# Fitting an antibody Fv to a DUF1573 domain

Polar loops pose a chemical problem for a binder: their asparagines and serines already hydrogen-bond well with water, so a partner must replace those bonds and find something to pack against. The target here, a DUF1573 domain-containing protein from Candidatus Roizmanbacteria, offers such loops beside a stretch of strands.

Target sequence: MIKKDQSEDRSANFKIKNVGQKSLQLSNINSSCNCTFGQVVIDGKESEVFGMHNVSDFAGEVLPGKEVIIKVTYRPSIMPVYGVVEREVYVNTNDPENPKLVFKVKATVN

Starting Fv: VH: QVQLQESGPGLVKPSETLSLTCTVSGGSFSKVSFSWVRQPPGKGLEWIGYINTRDLDIYNPSLKSRLTISVDMSKSQFSLTLSSATAADTAVYYCARNGGSEGDIYLAYWGQGTLVTVSS VL: DIVMTQSPLSLPVTPGEPASISCRSSQSLLKSDGNNYLAWYLQKPGQSPQLLIYLASNRASGVPDRFSGSGSGTDFTLKISRVEAEDVGVYYCMQDFEFPLTFGQGTRLEIK

Co-folded model of the target and the binder:
Amino acid sequence: MIKKDQSEDRSANFKIKNVGQKSLQLSNINSSCNCTFGQVVIDGKESEVFGMHNVSDFAGEVLPGKEVIIKVTYRPSIMPVYGVVEREVYVNTNDPENPKLVFKVKATVN
Amino acid sequence: QVQLQESGPGLVKPSETLSLTCTVSGGSFSKVSFSWVRQPPGKGLEWIGYINTRDLDIYNPSLKSRLTISVDMSKSQFSLTLSSATAADTAVYYCARNGGSEGDIYLAYWGQGTLVTVSS
Amino acid sequence: DIVMTQSPLSLPVTPGEPASISCRSSQSLLKSDGNNYLAWYLQKPGQSPQLLIYLASNRASGVPDRFSGSGSGTDFTLKISRVEAEDVGVYYCMQDFEFPLTFGQGTRLEIK
Repeated sequence: MIKKDQSEDRSANFKIKNVGQKSLQLSNINSSCNCTFGQVVIDGKESEVFGMHNVSDFAGEVLPGKEVIIKVTYRPSIMPVYGVVEREVYVNTNDPENPKLVFKVKATVN
Repeated sequence: QVQLQESGPGLVKPSETLSLTCTVSGGSFSKVSFSWVRQPPGKGLEWIGYINTRDLDIYNPSLKSRLTISVDMSKSQFSLTLSSATAADTAVYYCARNGGSEGDIYLAYWGQGTLVTVSS
Repeated sequence: DIVMTQSPLSLPVTPGEPASISCRSSQSLLKSDGNNYLAWYLQKPGQSPQLLIYLASNRASGVPDRFSGSGSGTDFTLKISRVEAEDVGVYYCMQDFEFPLTFGQGTRLEIK
């Protein structure tokens, strides 16, 4: 199960906990927009950024009972859309009930 | 070099499922991405959806509820199904591939297109 | 969704003369890497679209150097320095800054 742990600012951290008996595999991090990217945080160490045009062969593992953080960052463009915006980061898993996870960040741009 | 070919029925009855396959030859079929694009007769282009070869699929929100895109690595094919077809789905359907790598989203290689008519 | 607006929608041109097509996006296509995520396509009569320009200014392989792309942020231009008869067709801009990918409405270039 994935719980959203988000505020309405430019970055949000999402915790993924493996509550199953098998290793949870994460891959294929991508985003809805060039303005948005995801990172994996393990033991406080942030990975490189991944997104719409920075897709790589990321592969990660979450052992049973363990957890990792997906950090989602929205970086407005020079000429941003003003008001409330919602952006997404996608992560594939080997969990047949959650083959694609979607993490949403909401921001107010003034 | 890279060649894409659409195939499938040219006529679909209303309420039935529109189904197309794109066969890709030449070049690599791994670590690339694909799109479907359609064009109603006499009209402009509409992007339908995207898939990469690691099963990340992203759909146009206007079609998402009826749309499935999938990839078959063993046949070098990717496919489109659009359920509950209506006359508004009548269009030339193009398949396309990105220009270089999975992160390149612009559509460098296009199939010749296939007309699908949804007859009311 | 990013709305792409082209002008003019119809462009009659005398052979040998320059042509210019404008594309405006409803939000910036400029990423922090310095690239503008904007492509141009030509659809000749009876044919599939073909890529002309990617990342706003890069000419695709095999595209003649009389085609050039420029612009940044929200305003982009495709220029043809000297129009030839084979350039007839509909020109589309497309943004690949975010999903869904969206096209302009097209500019029909015709020889007058």

All structures and binding outcomes here are computed, and none has been tested by experiment. Numbering runs sequentially along each chain. Binder residues are marked VH or VL, and each candidate is built on the running best and compared with it.

## CDR-H2 and CDR-L3

VH Ile58Leu, in CDR-H2, leaves predicted binding about the same. Neither this candidate nor the starting design settles into a reliable pose, so there are no contacts to interpret. The start remains the running best.

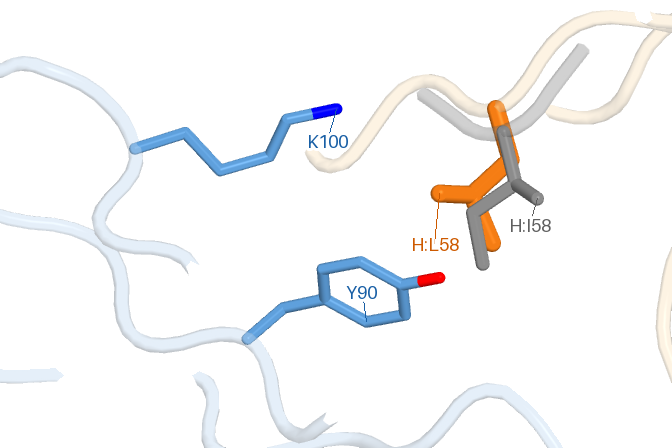
VH Ile58Leu with target Tyr90 and Lys100, showing the old side chain in gray, the new one in orange and target residues in blue. Here and below, any dashes link polar atoms that lie close in one sampled model; some don't hold up in repeat predictions, and the text doesn't count them.

VH Leu56Phe/VL Asp96Glu, in CDR-H2 and CDR-L3, gives a far better predicted binder. A well-defined pose appears, with VH Phe56 lying against target Asn30 and Tyr90. VL Glu96 rests on target His53 and hydrogen-bonds to it through its own backbone. A flat ring plausibly suits the target's amide and aromatic surfaces, but this candidate cannot divide the credit between its mutations. Both are carried forward.

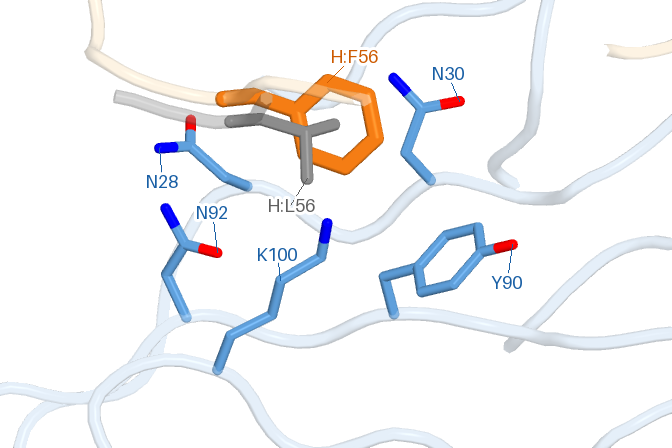
VH Leu56Phe with target Asn28, Asn30, Tyr90, Asn92 and Lys100.

With VH Asp55Gly, in CDR-H2, the Fv is a better predicted binder. The aspartate only grazed target Asn92, and the glycine grazes Asn28 and Asn92. The clearer change is next door, where VH Arg54 now packs against target Ser56 and Asp57. Glycine may let the loop settle closer, or spare it a charge with no partner. This becomes the running best.

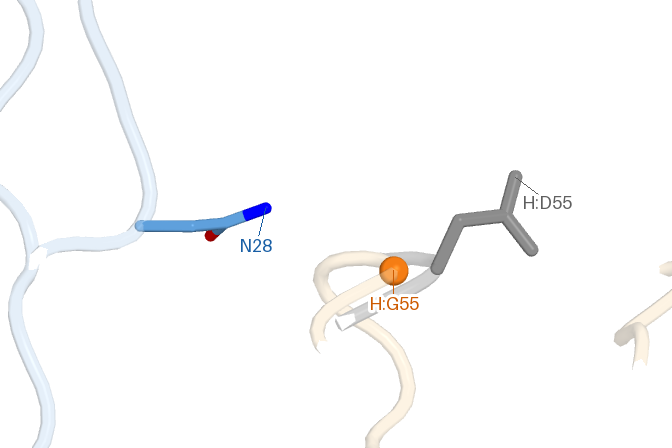
VH Asp55Gly with target Asn28.

## The VL loops

VL Lys31Asp, in CDR-L1, yields a better predicted binder. Lysine simply lay against target Asn34, whereas aspartate keeps that contact and adds a hydrogen bond. A short carboxylate is a good acceptor for an asparagine amide, which probably explains the gain. The mutation joins the running best.

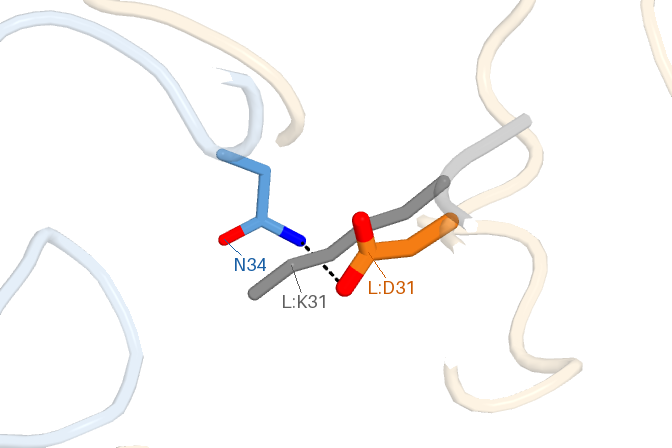
VL Lys31Asp with target Asn34.

VL Phe97Pro, in CDR-L3, makes no real difference to predicted binding. The main-chain hydrogen bond and packing with target Asn34 survive, while contact with target Cys35 gives way to Met79. VL Gln27 also reaches target Met79 and VL Ser32 meets Ile78, but VL Tyr37 loses target Asn34 and VL Glu96 loses His53. Gains and losses appear to cancel, and phenylalanine stays.

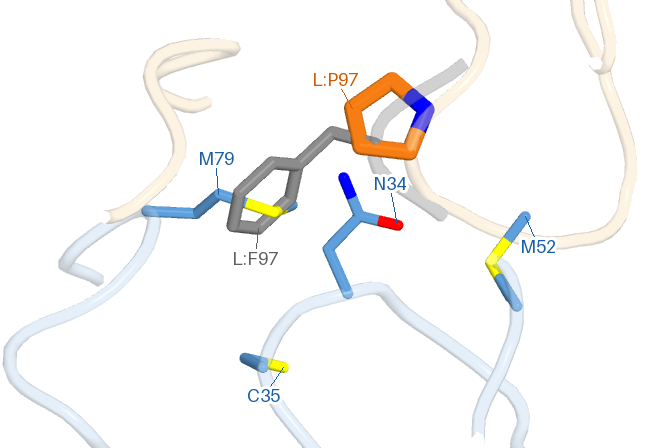
VL Phe97Pro with target Asn34, Cys35, Met52 and Met79.

VL Ser32Asp, in CDR-L1, is an equally good predicted binder. Serine brushes target Arg75, and aspartate brushes Arg75 and Ile78 without forming a salt bridge. An opposite charge nearby seems insufficient when contact is so slight, and the mutation is dropped.

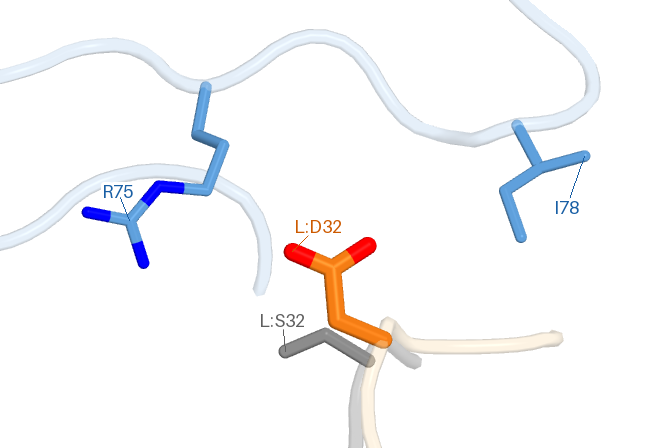
VL Ser32Asp with target Arg75 and Ile78.

Predicted binding is also unchanged by VL Tyr37Gln in CDR-L1. Tyrosine packs against target Asn34 and His53, while glutamine gives up Asn34 and adds a hydrogen bond to His53. The new bond may just repay the lost packing, so the running best keeps tyrosine.

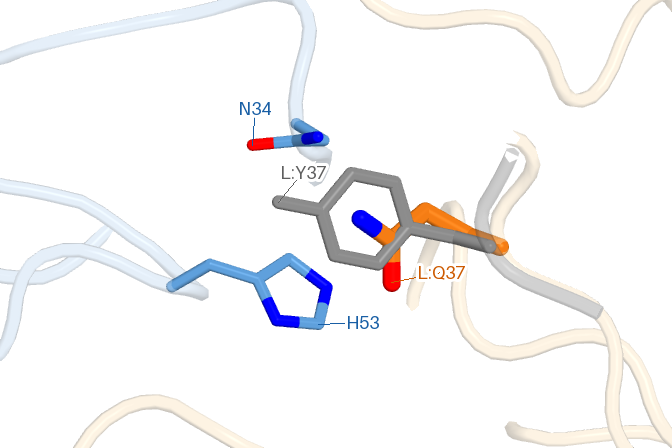
VL Tyr37Gln with target Asn34 and His53.

## CDR-H2 and the target strands

VH Ile58Phe produces neither a better nor a poorer predicted binder. Both side chains lean on target Tyr90, and the ring finds no further partner. Ordinary hydrophobic contact seems to be enough here, and isoleucine remains.

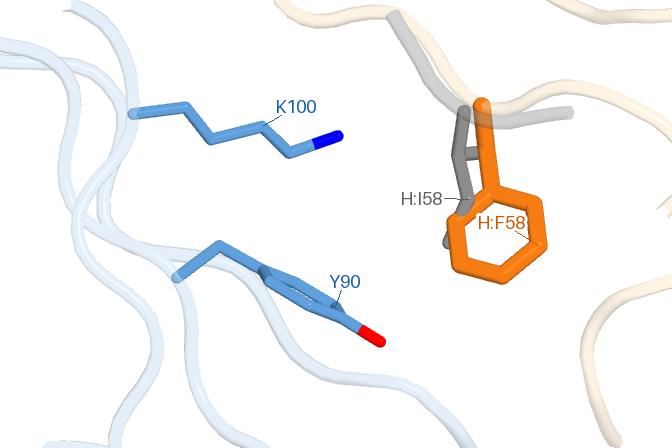
VH Ile58Phe with target Tyr90 and Lys100.

## CDR-L1

VL Tyr37Trp comes out level in predicted binding and is set aside. The larger ring holds target His53 but loses Asn34. Tyrosine, glutamine and tryptophan all touch His53 and fare alike, suggesting a tolerant position.

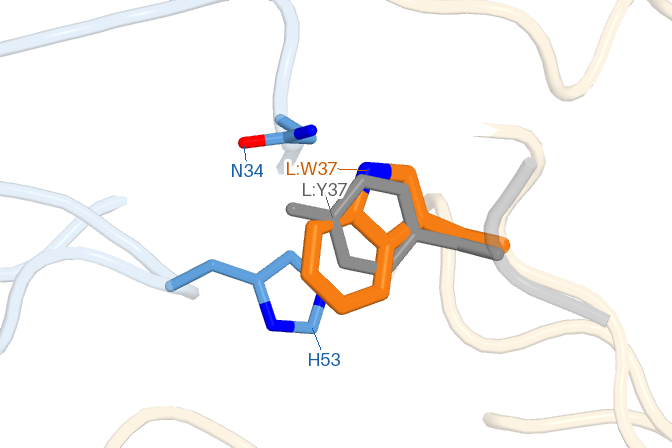
VL Tyr37Trp with target Asn34 and His53.

VL Ser28Thr is a comparable predicted binder. Serine skims target Ser77 and Met79, while threonine, with its extra methyl, packs against Met79. This small gain probably lies too near the rim to matter, and serine is retained.

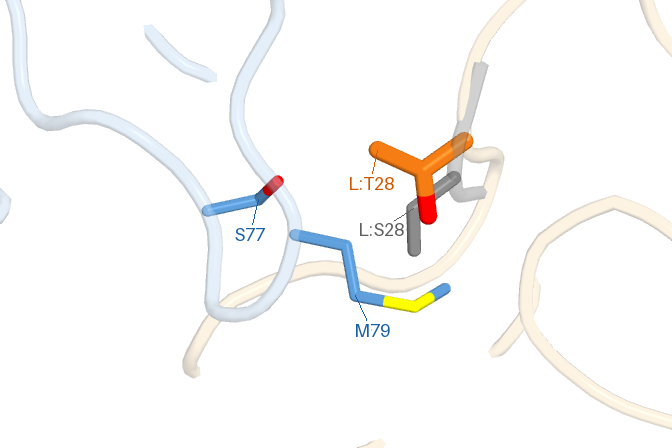
VL Ser28Thr with target Ser77 and Met79.

VL Gln27Arg/Ser28Tyr leaves the prediction essentially where it was. VL Arg27 keeps the glutamine's contact with target Val81 but brings its positive charge near target Arg87. VL Tyr28 covers target Ile78 and Met79, where serine made only glancing contact. Repulsion may offset the added packing, or neither may matter much. Neither mutation is kept.

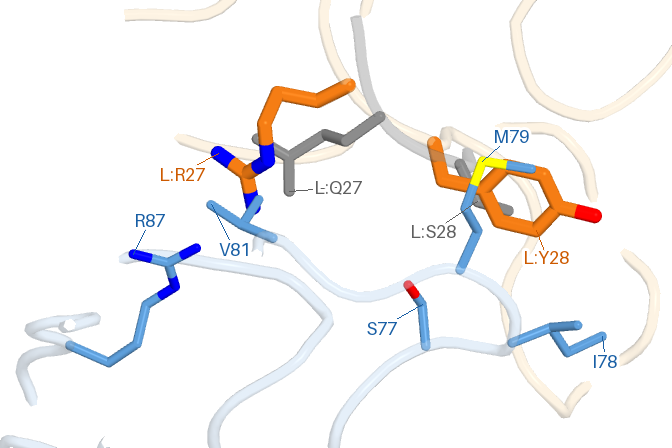
VL Gln27Arg/Ser28Tyr with target Ser77, Ile78, Met79, Val81 and Arg87.

## CDR-H2 and the VL loops

VH Phe56Leu, which restores the starting residue, is a far poorer predicted binder. Leucine still touches target Asn28, Asn30 and Tyr90, as phenylalanine does in the running best, and even reaches Lys100.

Its surroundings shift, however. VH Arg54 loses its backbone hydrogen bond to target Asn28 and swaps packing on target Asp57 for a salt bridge, while VH Asn52 gains a hydrogen bond to target Asn28. VH Glu102 leaves target Val55 and approaches the like charge of target Asp57. The ring probably seats VH in a way that branched leucine cannot. This candidate isolates the value of VH Phe56, which stays.

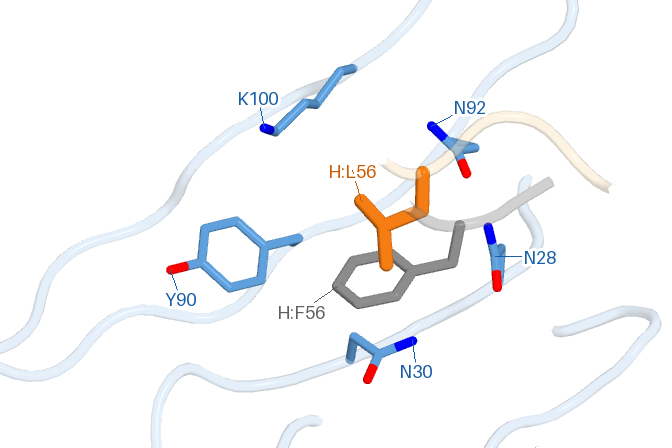
VH Phe56Leu with target Asn28, Asn30, Tyr90, Asn92 and Lys100.

VL Phe99Val, in CDR-L3, makes the Fv a much poorer predicted binder. Valine preserves the main-chain hydrogen bond with target Ser32 but loses the ring's packing against Ser32 and Met52. Farther away, VL Asp31 loses its hydrogen bond to target Asn34, and VH Glu102 slips off target Val55. The smaller side chain likely leaves a gap that unsettles both chains, and phenylalanine is retained.

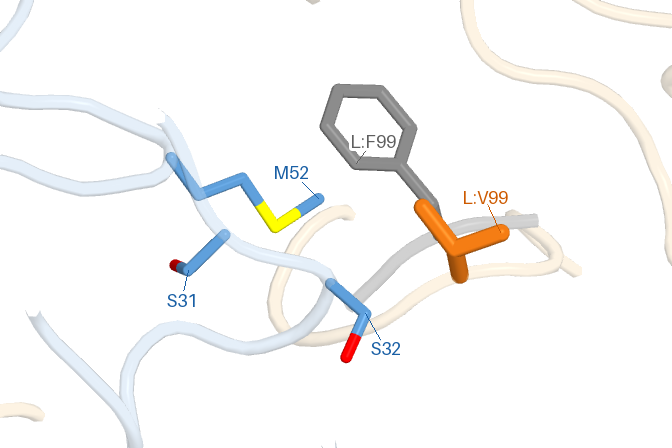
VL Phe99Val with target Ser31, Ser32 and Met52.

VL Ser28Arg, in CDR-L1, has no appreciable effect on predicted binding. Like serine, arginine only skims target Ser77 and Met79, now with Ile78 as well. VL Gln27 gains contact with target Met79 as VL Phe97 loses Cys35. The position again behaves like an exposed edge, and the running best stands.

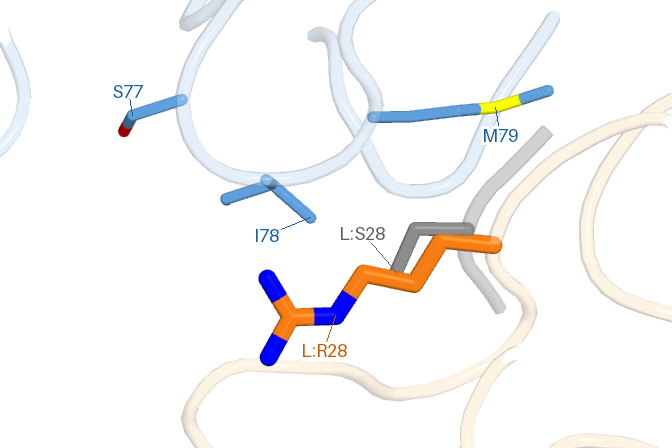
VL Ser28Arg with target Ser77, Ile78 and Met79.

VL Glu98Trp, in CDR-L3, is about as good a predicted binder as the running best. Tryptophan keeps the glutamate's contact with target Cys33 and extends to Arg87. Rings can pair favorably with arginine, so the contacts do not explain the lack of gain. Glutamate stays.

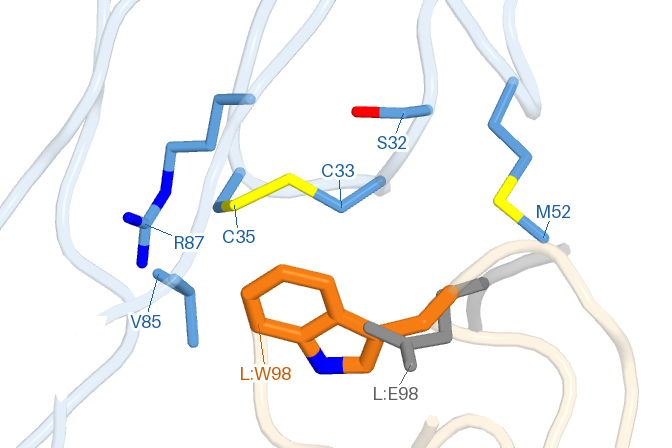
VL Glu98Trp with target Ser32, Cys33, Cys35, Met52, Val85 and Arg87.

## The whole interface

The best design carries VH Asp55Gly/Leu56Phe and VL Lys31Asp/Asp96Glu. It is a far better predicted binder than the start, with a confidently modelled interface.

Final Fv: VH: QVQLQESGPGLVKPSETLSLTCTVSGGSFSKVSFSWVRQPPGKGLEWIGYINTRGFDIYNPSLKSRLTISVDMSKSQFSLTLSSATAADTAVYYCARNGGSEGDIYLAYWGQGTLVTVSS VL: DIVMTQSPLSLPVTPGEPASISCRSSQSLLDSDGNNYLAWYLQKPGQSPQLLIYLASNRASGVPDRFSGSGSGTDFTLKISRVEAEDVGVYYCMQEFEFPLTFGQGTRLEIK

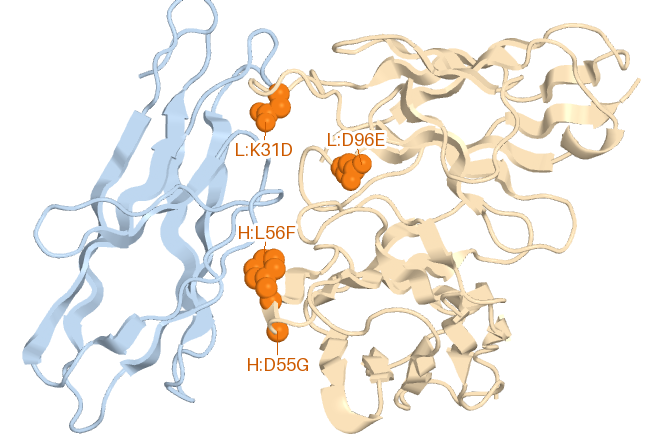
The final complex, with the target in pale blue, the binder in pale orange and side chains that differ from the start as orange spheres.

The predictions favor an aromatic anchor on each chain: VH Phe56 against target Asn28, Asn30 and Tyr90, and VL Phe99 against target Ser32 and Met52. They also favor a short hydrogen-bond acceptor at VL 31, facing target Asn34, and glycine at VH 55, beside the VH Arg54 that meets target Ser56 and Asp57.

In the model, the VL CDR-L3 backbone hydrogen-bonds to target Ser32, Asn34 and His53, though the benefit of VL Glu96 is never tested alone. VH Ile105 covers target Met52 and His53, and VH Asp57 forms a salt bridge with target Lys100, but neither position is varied.

VL 27, 28, 32, 37, 97 and 98 and VH 58 tolerate the substitutions tried, with no predicted reward for extra bulk or charge. What the predictions most disfavor is replacing either aromatic anchor with a smaller aliphatic side chain, even one that keeps the same neighbors.